Engineer: The target is an HTH psq-type domain-containing protein from Flavobacteriaceae.
Target sequence: MNTGKKSYQKVTLETKLFVVDQILNGQVSTNFASKKYDVPRTTISYWIRKYSTLVQQNTGMSKNDEIKV
Starting antibody, VH and VL, with residues numbered sequentially along each chain: VH: QVQLVQSGAEVKKPGASVKVSCKASGYTFTSYEYHWVRQAPGQGLEWMGTIDPKINIKNYAQKFQGRVSMTRDTSTSTVYMELSSLRYEDTAVYYCARTSEVDDDDDNVAVTDALGYWGQGTLVTVSS VL: QSVLTQPASVSGSPGQSITISCTGTSSDIDDDDIVSWYQQHPGKAPKLMIYEVSKRASGVSSRFSGSKSGNTASLTISGLQAEDEADYYCFSYIIGVGYVFGGGTKLTVL

Co-folded model of the target and the binder:
Amino acid sequence: MNTGKKSYQKVTLETKLFVVDQILNGQVSTNFASKKYDVPRTTISYWIRKYSTLVQQNTGMSKNDEIKV
Amino acid sequence: QVQLVQSGAEVKKPGASVKVSCKASGYTFTSYEYHWVRQAPGQGLEWMGTIDPKINIKNYAQKFQGRVSMTRDTSTSTVYMELSSLRYEDTAVYYCARTSEVDDDDDNVAVTDALGYWGQGTLVTVSS
Amino acid sequence: QSVLTQPASVSGSPGQSITISCTGTSSDIDDDDIVSWYQQHPGKAPKLMIYEVSKRASGVSSRFSGSKSGNTASLTISGLQAEDEADYYCFSYIIGVGYVFGGGTKLTVL
């Protein structure tokens, strides 16, 4: 039986960056990402505001460059 | 008691750089995000950028990309904003501001973007 | 100008209610319900009044309320008092632009 409201689960930085990239490229909506990763839509929106610059810099890099986490 | 204390007023020549400090006290420095906002005389508020001191992530307004650098020193609970290649139009009061926090529901940060605490402002005058 | 449009000025008499608007483009500027409002008296730092569209900051009078409809957020001040005379700014995030303040509204109490 669940002892609390929600399961404790950490989302890695790599996953946050991937999700933001998908949203910025129009692959998924914030609502879809919220459902898929089981996090509030407001949390997804916060990731966008926080990580968009980092994601866009990495998106502009060559294929031989990888994001450092 | 939450406090943000900024460095004193500065007078700079065009082409110089300025570095404004904002020292936090009364709370855990790394638990919040910090924004820099400026206001030219008689003008409105202009957002410059934000820094998360815990993970050292920064976001800058496009207007300032290439001229602004935001840094922090966790040992002194201080954030910094450095603006280079100063122009006359950079004459302004520069504010640091701290975000408020709402409850974290799932180990995901539920940080409000509201700027609940403000420093006193730092006047930077660019003149020849 | 700012991509968040506010009227340059509004005025009202003591005891009246007034509303200050903050309108984004047809883009989804407030999908996240993160609009906040700031009051600034001359020579002072801004003060947070409303956050997350409609939540009052600690110590802010219940005369201040916020709402949103479509791309327009509104700050309503009821029972106007002389001390309410100030500049008011909305603040939000716009995808593709970043964080932005509205242009500001000067409230005059006549």
The structures and the rankings discussed here are all computed; nobody has measured binding.

Engineer: The first variant carries two VL changes, I34→V in CDR-L1 and Y93→W in CDR-L3. How does it compare with the starting design?

Analyst: Computed binding is about level, so the starting antibody stays the working design. Neither version is placed reliably on the target, so no contacts can be read at either position. I34→V trims a greasy side chain slightly, and Y93→W swaps one aromatic ring for a larger one. Both are mild changes in character, which may be why little moves.

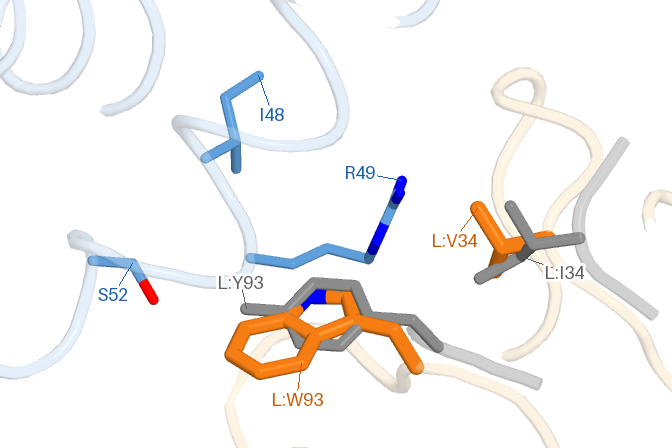
VL Y93→W and I34→V near target I48, R49 and S52, with the old side chains gray, the new ones orange and the target's residues blue. Only one of the repeated predictions is pictured each time, with dashes for its possible hydrogen bonds; a bond that most other predictions lack is treated as absent in the text.

Engineer: Next, from the same antibody: VH D105→L in CDR-H3 together with VL Y93→R.

Analyst: Predicted affinity is lower, and the variant is dropped. The placement is again too uncertain to give contacts. The target is rich in lysine and arginine, so removing an acid and adding an arginine plausibly works against charge attraction. The two changes came together, so neither can be blamed alone.

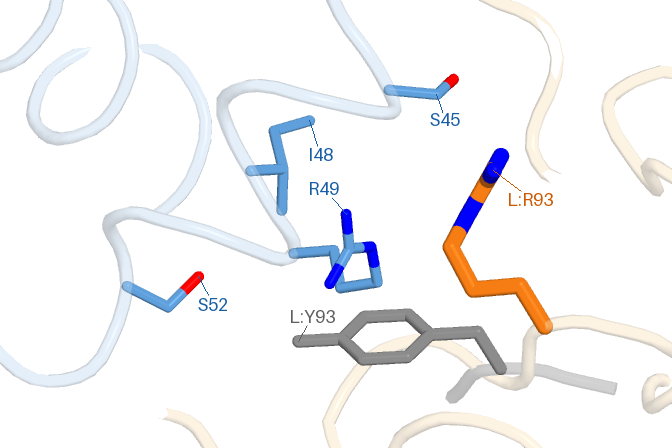
VL Y93→R, drawn with target S45, I48, R49 and S52.

Engineer: Now VH I55→E in CDR-H2, paired with VL Y93→W.

Analyst: The modelled interaction gets stronger, and this variant becomes the working design. It also has a pose that can be read. VH E55 forms a salt bridge with the target's K50, and it hydrogen-bonds to Y51 and rests against it. VL W93 lies over R49. An acid facing a lysine is a natural match, and a broad aromatic ring can cover arginine's side chain. How much each change contributes is unknown.

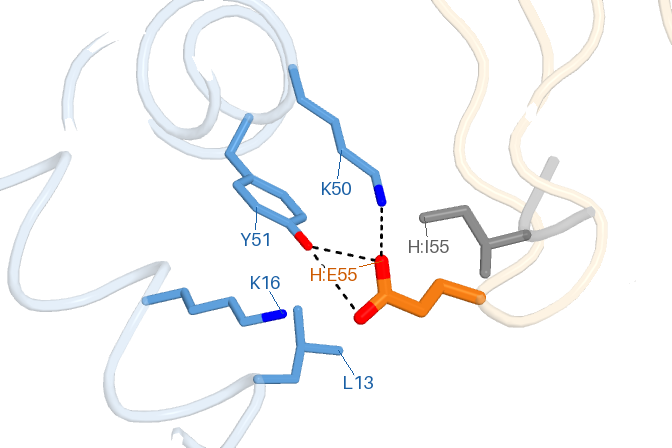
VH I55→E, drawn with target L13, K16, K50 and Y51.

Engineer: Three changes on that design: VH D104→A and D113→E, both in CDR-H3, and VL D32→Y in CDR-L1.

Analyst: There is no real change in predicted affinity, so the working design stands. VH position 104 has no lasting target contact before or after. At 113, the glutamate keeps what the aspartate had, a salt bridge with R49 and contact with Y46. VL D32 gives up a hydrogen bond to S45, and its tyrosine only grazes S45 and R49. The pose also shifts: VH E33 leaves K50 while I57 reaches it, and D107 gains a hydrogen bond to the backbone of V11. These gains and losses may roughly cancel.

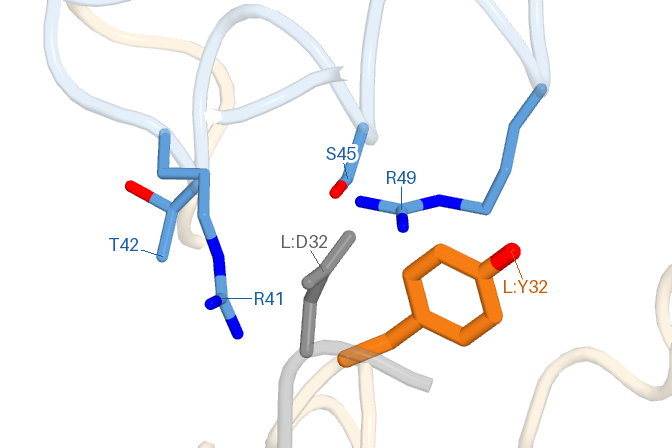
VL D32→Y, drawn with target R41, T42, S45 and R49.

Engineer: What about three VL changes at once: D32→T and I34→V in CDR-L1, and Y99→E in CDR-L3?

Analyst: This one is predicted to diminish binding, and it is not kept. In the working design D32 hydrogen-bonds to S45, while I34 and Y99 both rest against R49. The variant has no dependable pose, so what replaces those contacts is unclear. One possible factor is the loss of nonpolar and aromatic cover over R49, but the three changes can't be separated.

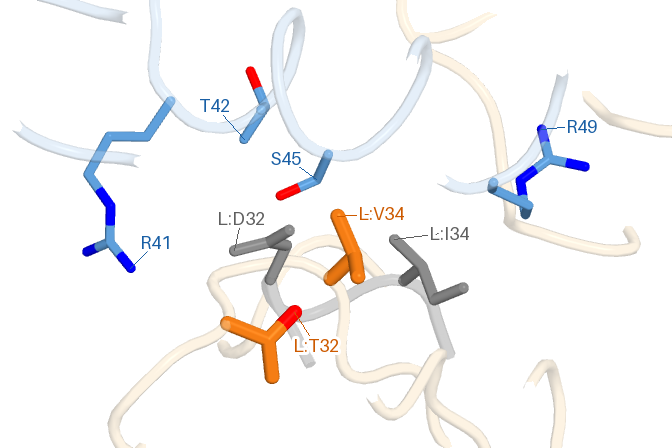
VL D32→T and I34→V, drawn with target R41, T42, S45 and R49.

Engineer: Then VH D106→S in CDR-H3 with VL W93→I.

Analyst: The modelled interface deteriorates badly, and the variant is rejected. Before the changes, W93 lies against R49, while D106 has no steady target contact. Afterwards the pose is no longer reliable. Isoleucine lacks the tryptophan's aromatic ring, so lost cover over R49 is a reasonable suspicion, though D106→S may share the blame.

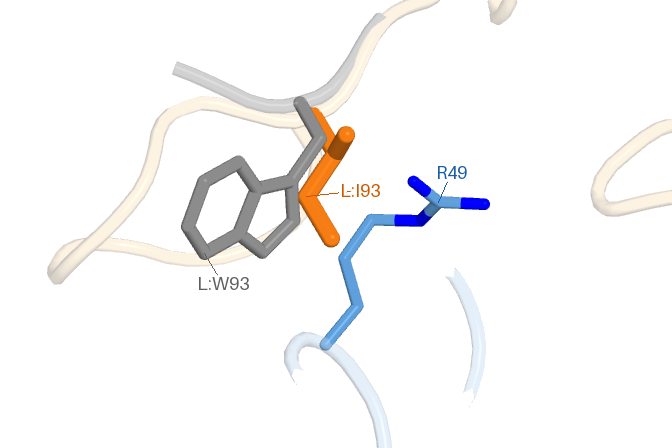
VL W93→I beside target R49, with the variant laid onto the earlier design's pose.

Engineer: A single change now, VH D107→P in CDR-H3.

Analyst: Computed binding goes up, and P107 joins the working design. The aspartate had no steady target contact; the proline rests against Y8. The pose shifts as well, bringing neighbouring D106 onto Y8 while D113 loses its contact with Y46. Since nothing else was changed, the gain belongs to this substitution. A nonpolar proline probably suits the tyrosine's ring better than a charged aspartate does.

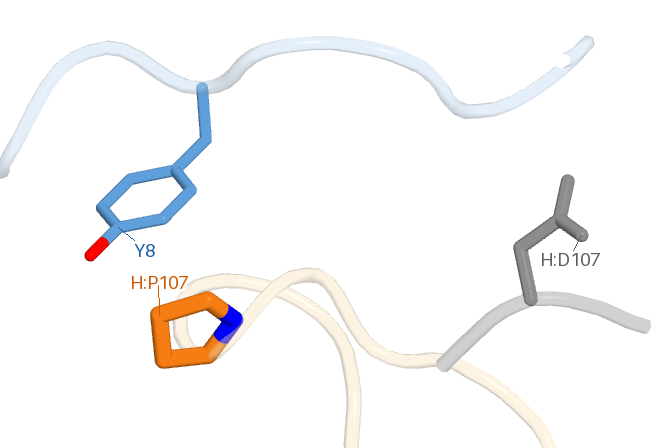
VH D107→P beside target Y8, with the old binder laid onto the new pose.

Engineer: Another single change, VH D113→T, also in CDR-H3.

Analyst: Predicted affinity holds steady, so the working design keeps D113. The aspartate's salt bridge with R49 disappears, and the threonine merely brushes Y46 and R49. Losing a charge pair without a penalty suggests that this one adds little to the prediction.

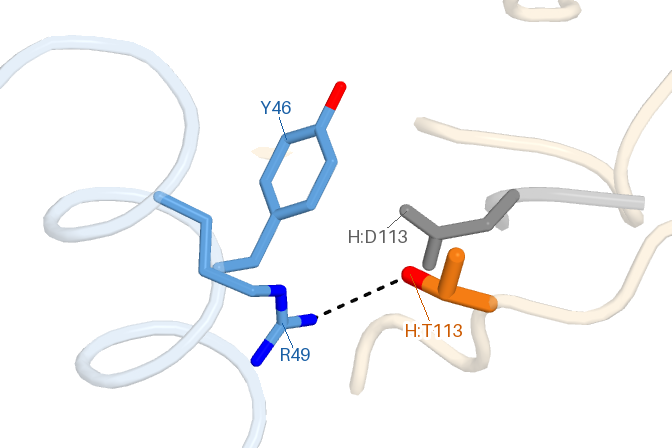
VH D113→T, drawn with target Y46 and R49.

Engineer: Three changes follow: VH D52→W in CDR-H2, VH A110→E in CDR-H3 and VL D30→E in CDR-L1.

Analyst: The modelled interface improves, and all three are carried forward. VH D52 had a salt bridge with K50; W52 still covers K50 and adds a hydrogen bond to Y46. VL E30 loses the salt bridge D30 made with R49, and VH position 110 has no steady contact either way. In the shifted pose, V102 reaches Y46 and D104 reaches K50, while E33 loses its salt bridge with K50 and E55 its hydrogen bond to Y51. Tryptophan's large surface may help, but the credit can't be assigned to one change.

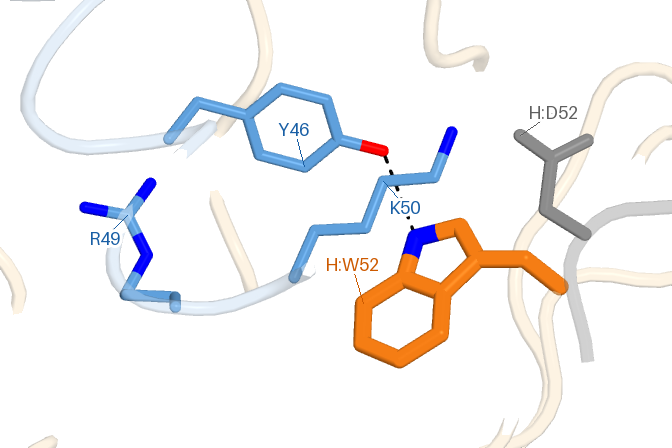
VH D52→W, drawn with target Y46, R49 and K50.

Engineer: Suppose W52 goes back to aspartate, VH W52→D, alongside VH N108→D in CDR-H3.

Analyst: Computed binding goes down, and the working design is unchanged. D52 forms salt bridges with K5 and K50 but loses the hydrogen bond to Y46. N108 had rested against K5 and hydrogen-bonded to the backbone of K6; D108 instead makes a hydrogen bond to T42 through its own backbone. The pose shifts, and V102 leaves Y46 while D104 leaves K16. The new charge pairs apparently don't repay those losses, whichever change causes them.

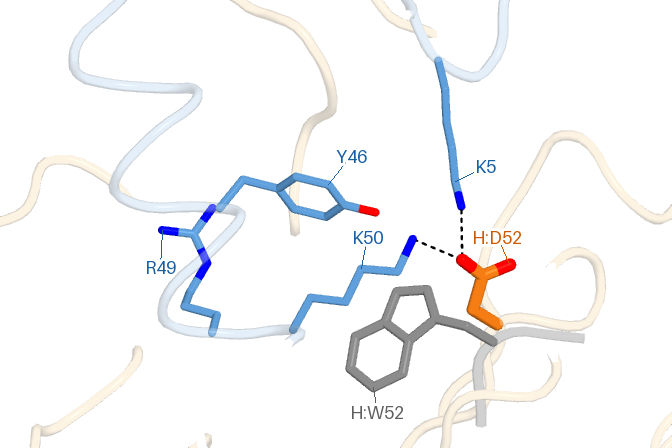
VH W52→D, drawn with target K5, Y46, R49 and K50.

Engineer: And the longer acid on its own, VH W52→E?

Analyst: The prediction barely distinguishes the two, so W52 stays. E52 still rests against K50 but has no hydrogen bond to Y46. Elsewhere, E33 moves onto Y46, E55 hydrogen-bonds to Y51 and VL Y99 hydrogen-bonds to R49. Against that, N59 and D105 lose hydrogen bonds to the backbones of R49 and V11. The new contacts may make up for the missing ones.

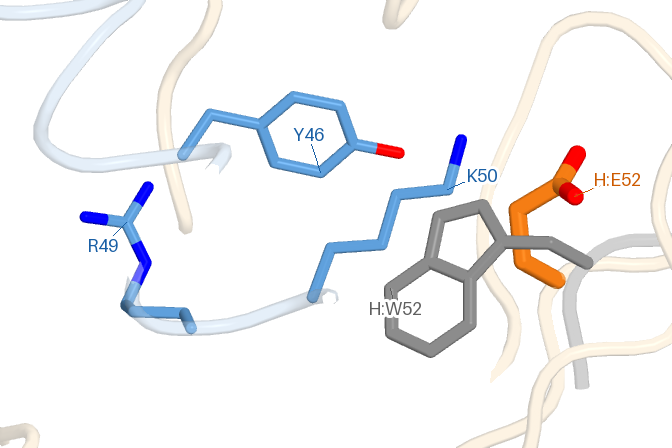
VH W52→E, drawn with target Y46, R49 and K50.

Engineer: Next, VH W52→D again, this time with VL W93→Y.

Analyst: Predicted affinity is lower, and neither change is kept. VL Y93 still lies against R49, so that contact survives. VH D52 gains a salt bridge with K50 and loses the hydrogen bond to Y46. E33 also pairs with K50 in the shifted pose, but V102 leaves Y46 and D104 leaves K16. Extra charge pairing on K50 seems a poor substitute for the contacts lost, although the pairing with W93→Y leaves some doubt.

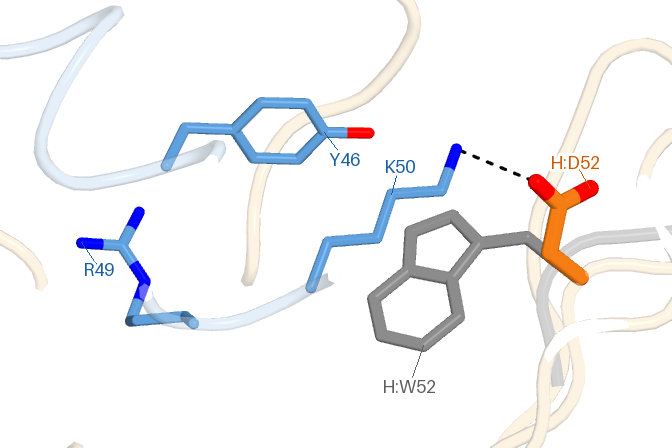
VH W52→D, drawn with target Y46, R49 and K50.

Engineer: VH E33→M in CDR-H1, with VL G96→N in CDR-L3?

Analyst: This variant is predicted to boost binding, and it becomes the working design. E33 had a hydrogen bond to Y46; M33 rests against that tyrosine instead. VL N96 only skims Q56, where G96 had no steady contact. N59 gains a hydrogen bond to the backbone of K50, while VL Y99 leaves R49. A nonpolar methionine may suit the aromatic ring better than an acid, but G96→N could also contribute.

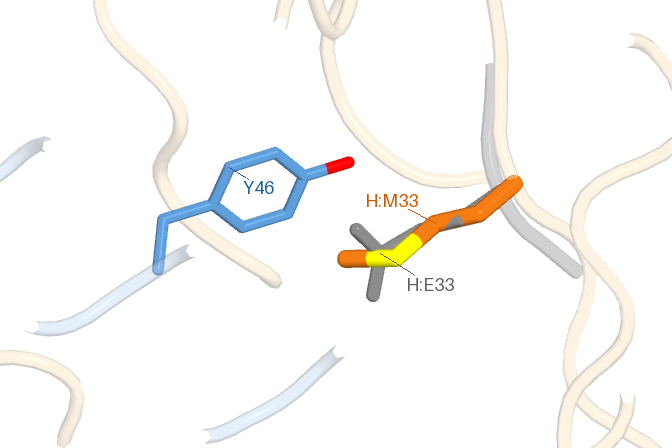
VH E33→M beside target Y46.

Engineer: Three changes on that design: VH W52→D and E55→I, both in CDR-H2, and VL I34→V.

Analyst: The modelled interaction becomes much weaker, and the variant is discarded. E55 loses its salt bridge with K50, and I55 just touches L13, Y51, K68 and V69. D52 does form a salt bridge with K50, but the hydrogen bond to Y46 goes, and M33 moves from Y46 to K50. VL V34 stays against R49, as I34 did. Losing the E55 charge pair is a likely contributor, though not an isolated one.

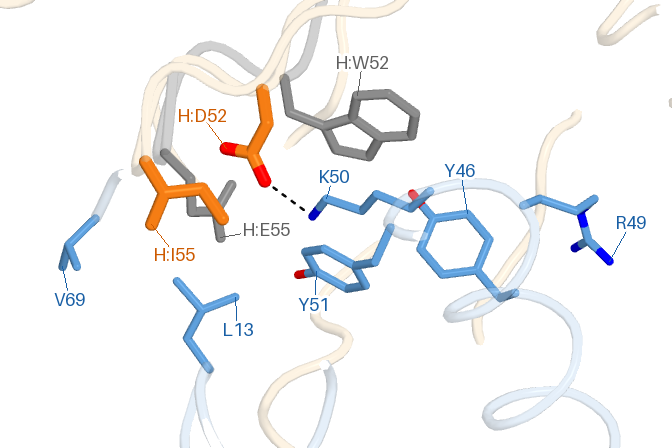
VH W52→D and E55→I, drawn with target L13, Y46, R49, K50, Y51 and V69.

Engineer: Two neighbours in CDR-H3: VH D106→N and P107→S.

Analyst: Computed binding falls, and the working design stays as it is. P107 had rested against K6, Y8 and P40; S107 only grazes Y8 and T43. D106 had lain against Y8, and N106 hydrogen-bonds to K16 instead. The pose shifts, with V102 leaving Y46 and D104 leaving K16. Small, polar serine probably covers this patch less well than proline, but the two changes are not separable.

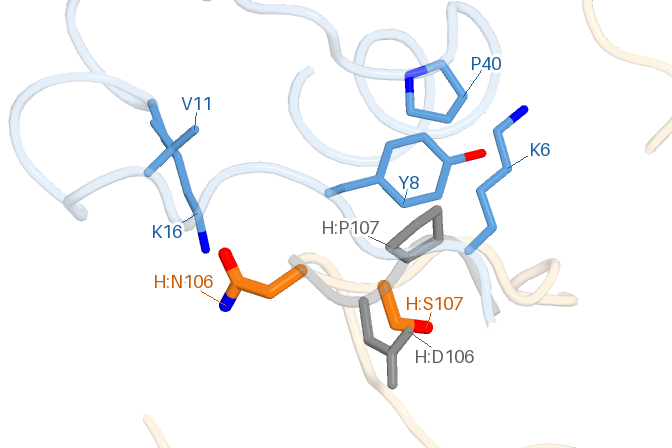
VH D106→N and P107→S, drawn with target K6, Y8, V11, K16 and P40.

Engineer: So which design is the best overall?

Analyst: It is the one with VH M33, W52, E55, P107 and E110, and VL E30, W93 and N96. Its predicted affinity is far higher than the starting antibody's, and its modelled interface carries moderate confidence.
Best design, VH and VL: VH: QVQLVQSGAEVKKPGASVKVSCKASGYTFTSYMYHWVRQAPGQGLEWMGTIWPKENIKNYAQKFQGRVSMTRDTSTSTVYMELSSLRYEDTAVYYCARTSEVDDDDPNVEVTDALGYWGQGTLVTVSS VL: QSVLTQPASVSGSPGQSITISCTGTSSDIEDDDIVSWYQQHPGKAPKLMIYEVSKRASGVSSRFSGSKSGNTASLTISGLQAEDEADYYCFSWIINVGYVFGGGTKLTVL

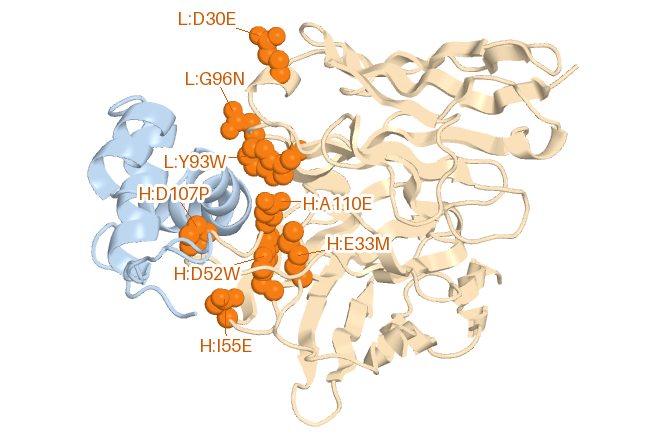
The whole final complex, with the target pale blue, the binder pale orange and the side chains that differ from the start shown as orange spheres.

Engineer: What does this target want from a binder?

Analyst: The predictions favor a mix of acids for its lysines and nonpolar or aromatic side chains for its tyrosines and R49.

In VH, position 55 favors glutamate, paired with K50; isoleucine does worse there, though always in company with other changes. Position 52 accepts tryptophan or glutamate about equally, while every variant that returns it to aspartate ranks lower, each time with another change alongside. Position 107 has the clearest lesson: proline against Y8 beats aspartate on its own, and serine looks worse in a paired change. At 33, methionine against Y46 looks better than glutamate, with the doubt that G96→N came too.

In VL, position 93 favors a tryptophan over R49. Arginine and isoleucine appear in losing variants, and so does tyrosine, even though it keeps the contact; none was tested alone.

Elsewhere in CDR-H3, D104 and D105 form salt bridges with K16 in the final model, and D104 also pairs with K50. D104→A was tried only before that contact existed, so its present value is untested. D105 and D106 are best left alone, since variants replacing them rank lower, always with a second change. The D113 salt bridge with R49 looks dispensable.

What to avoid is adding positive charge, stripping the cover from R49 or Y8, and assuming that every new salt bridge helps.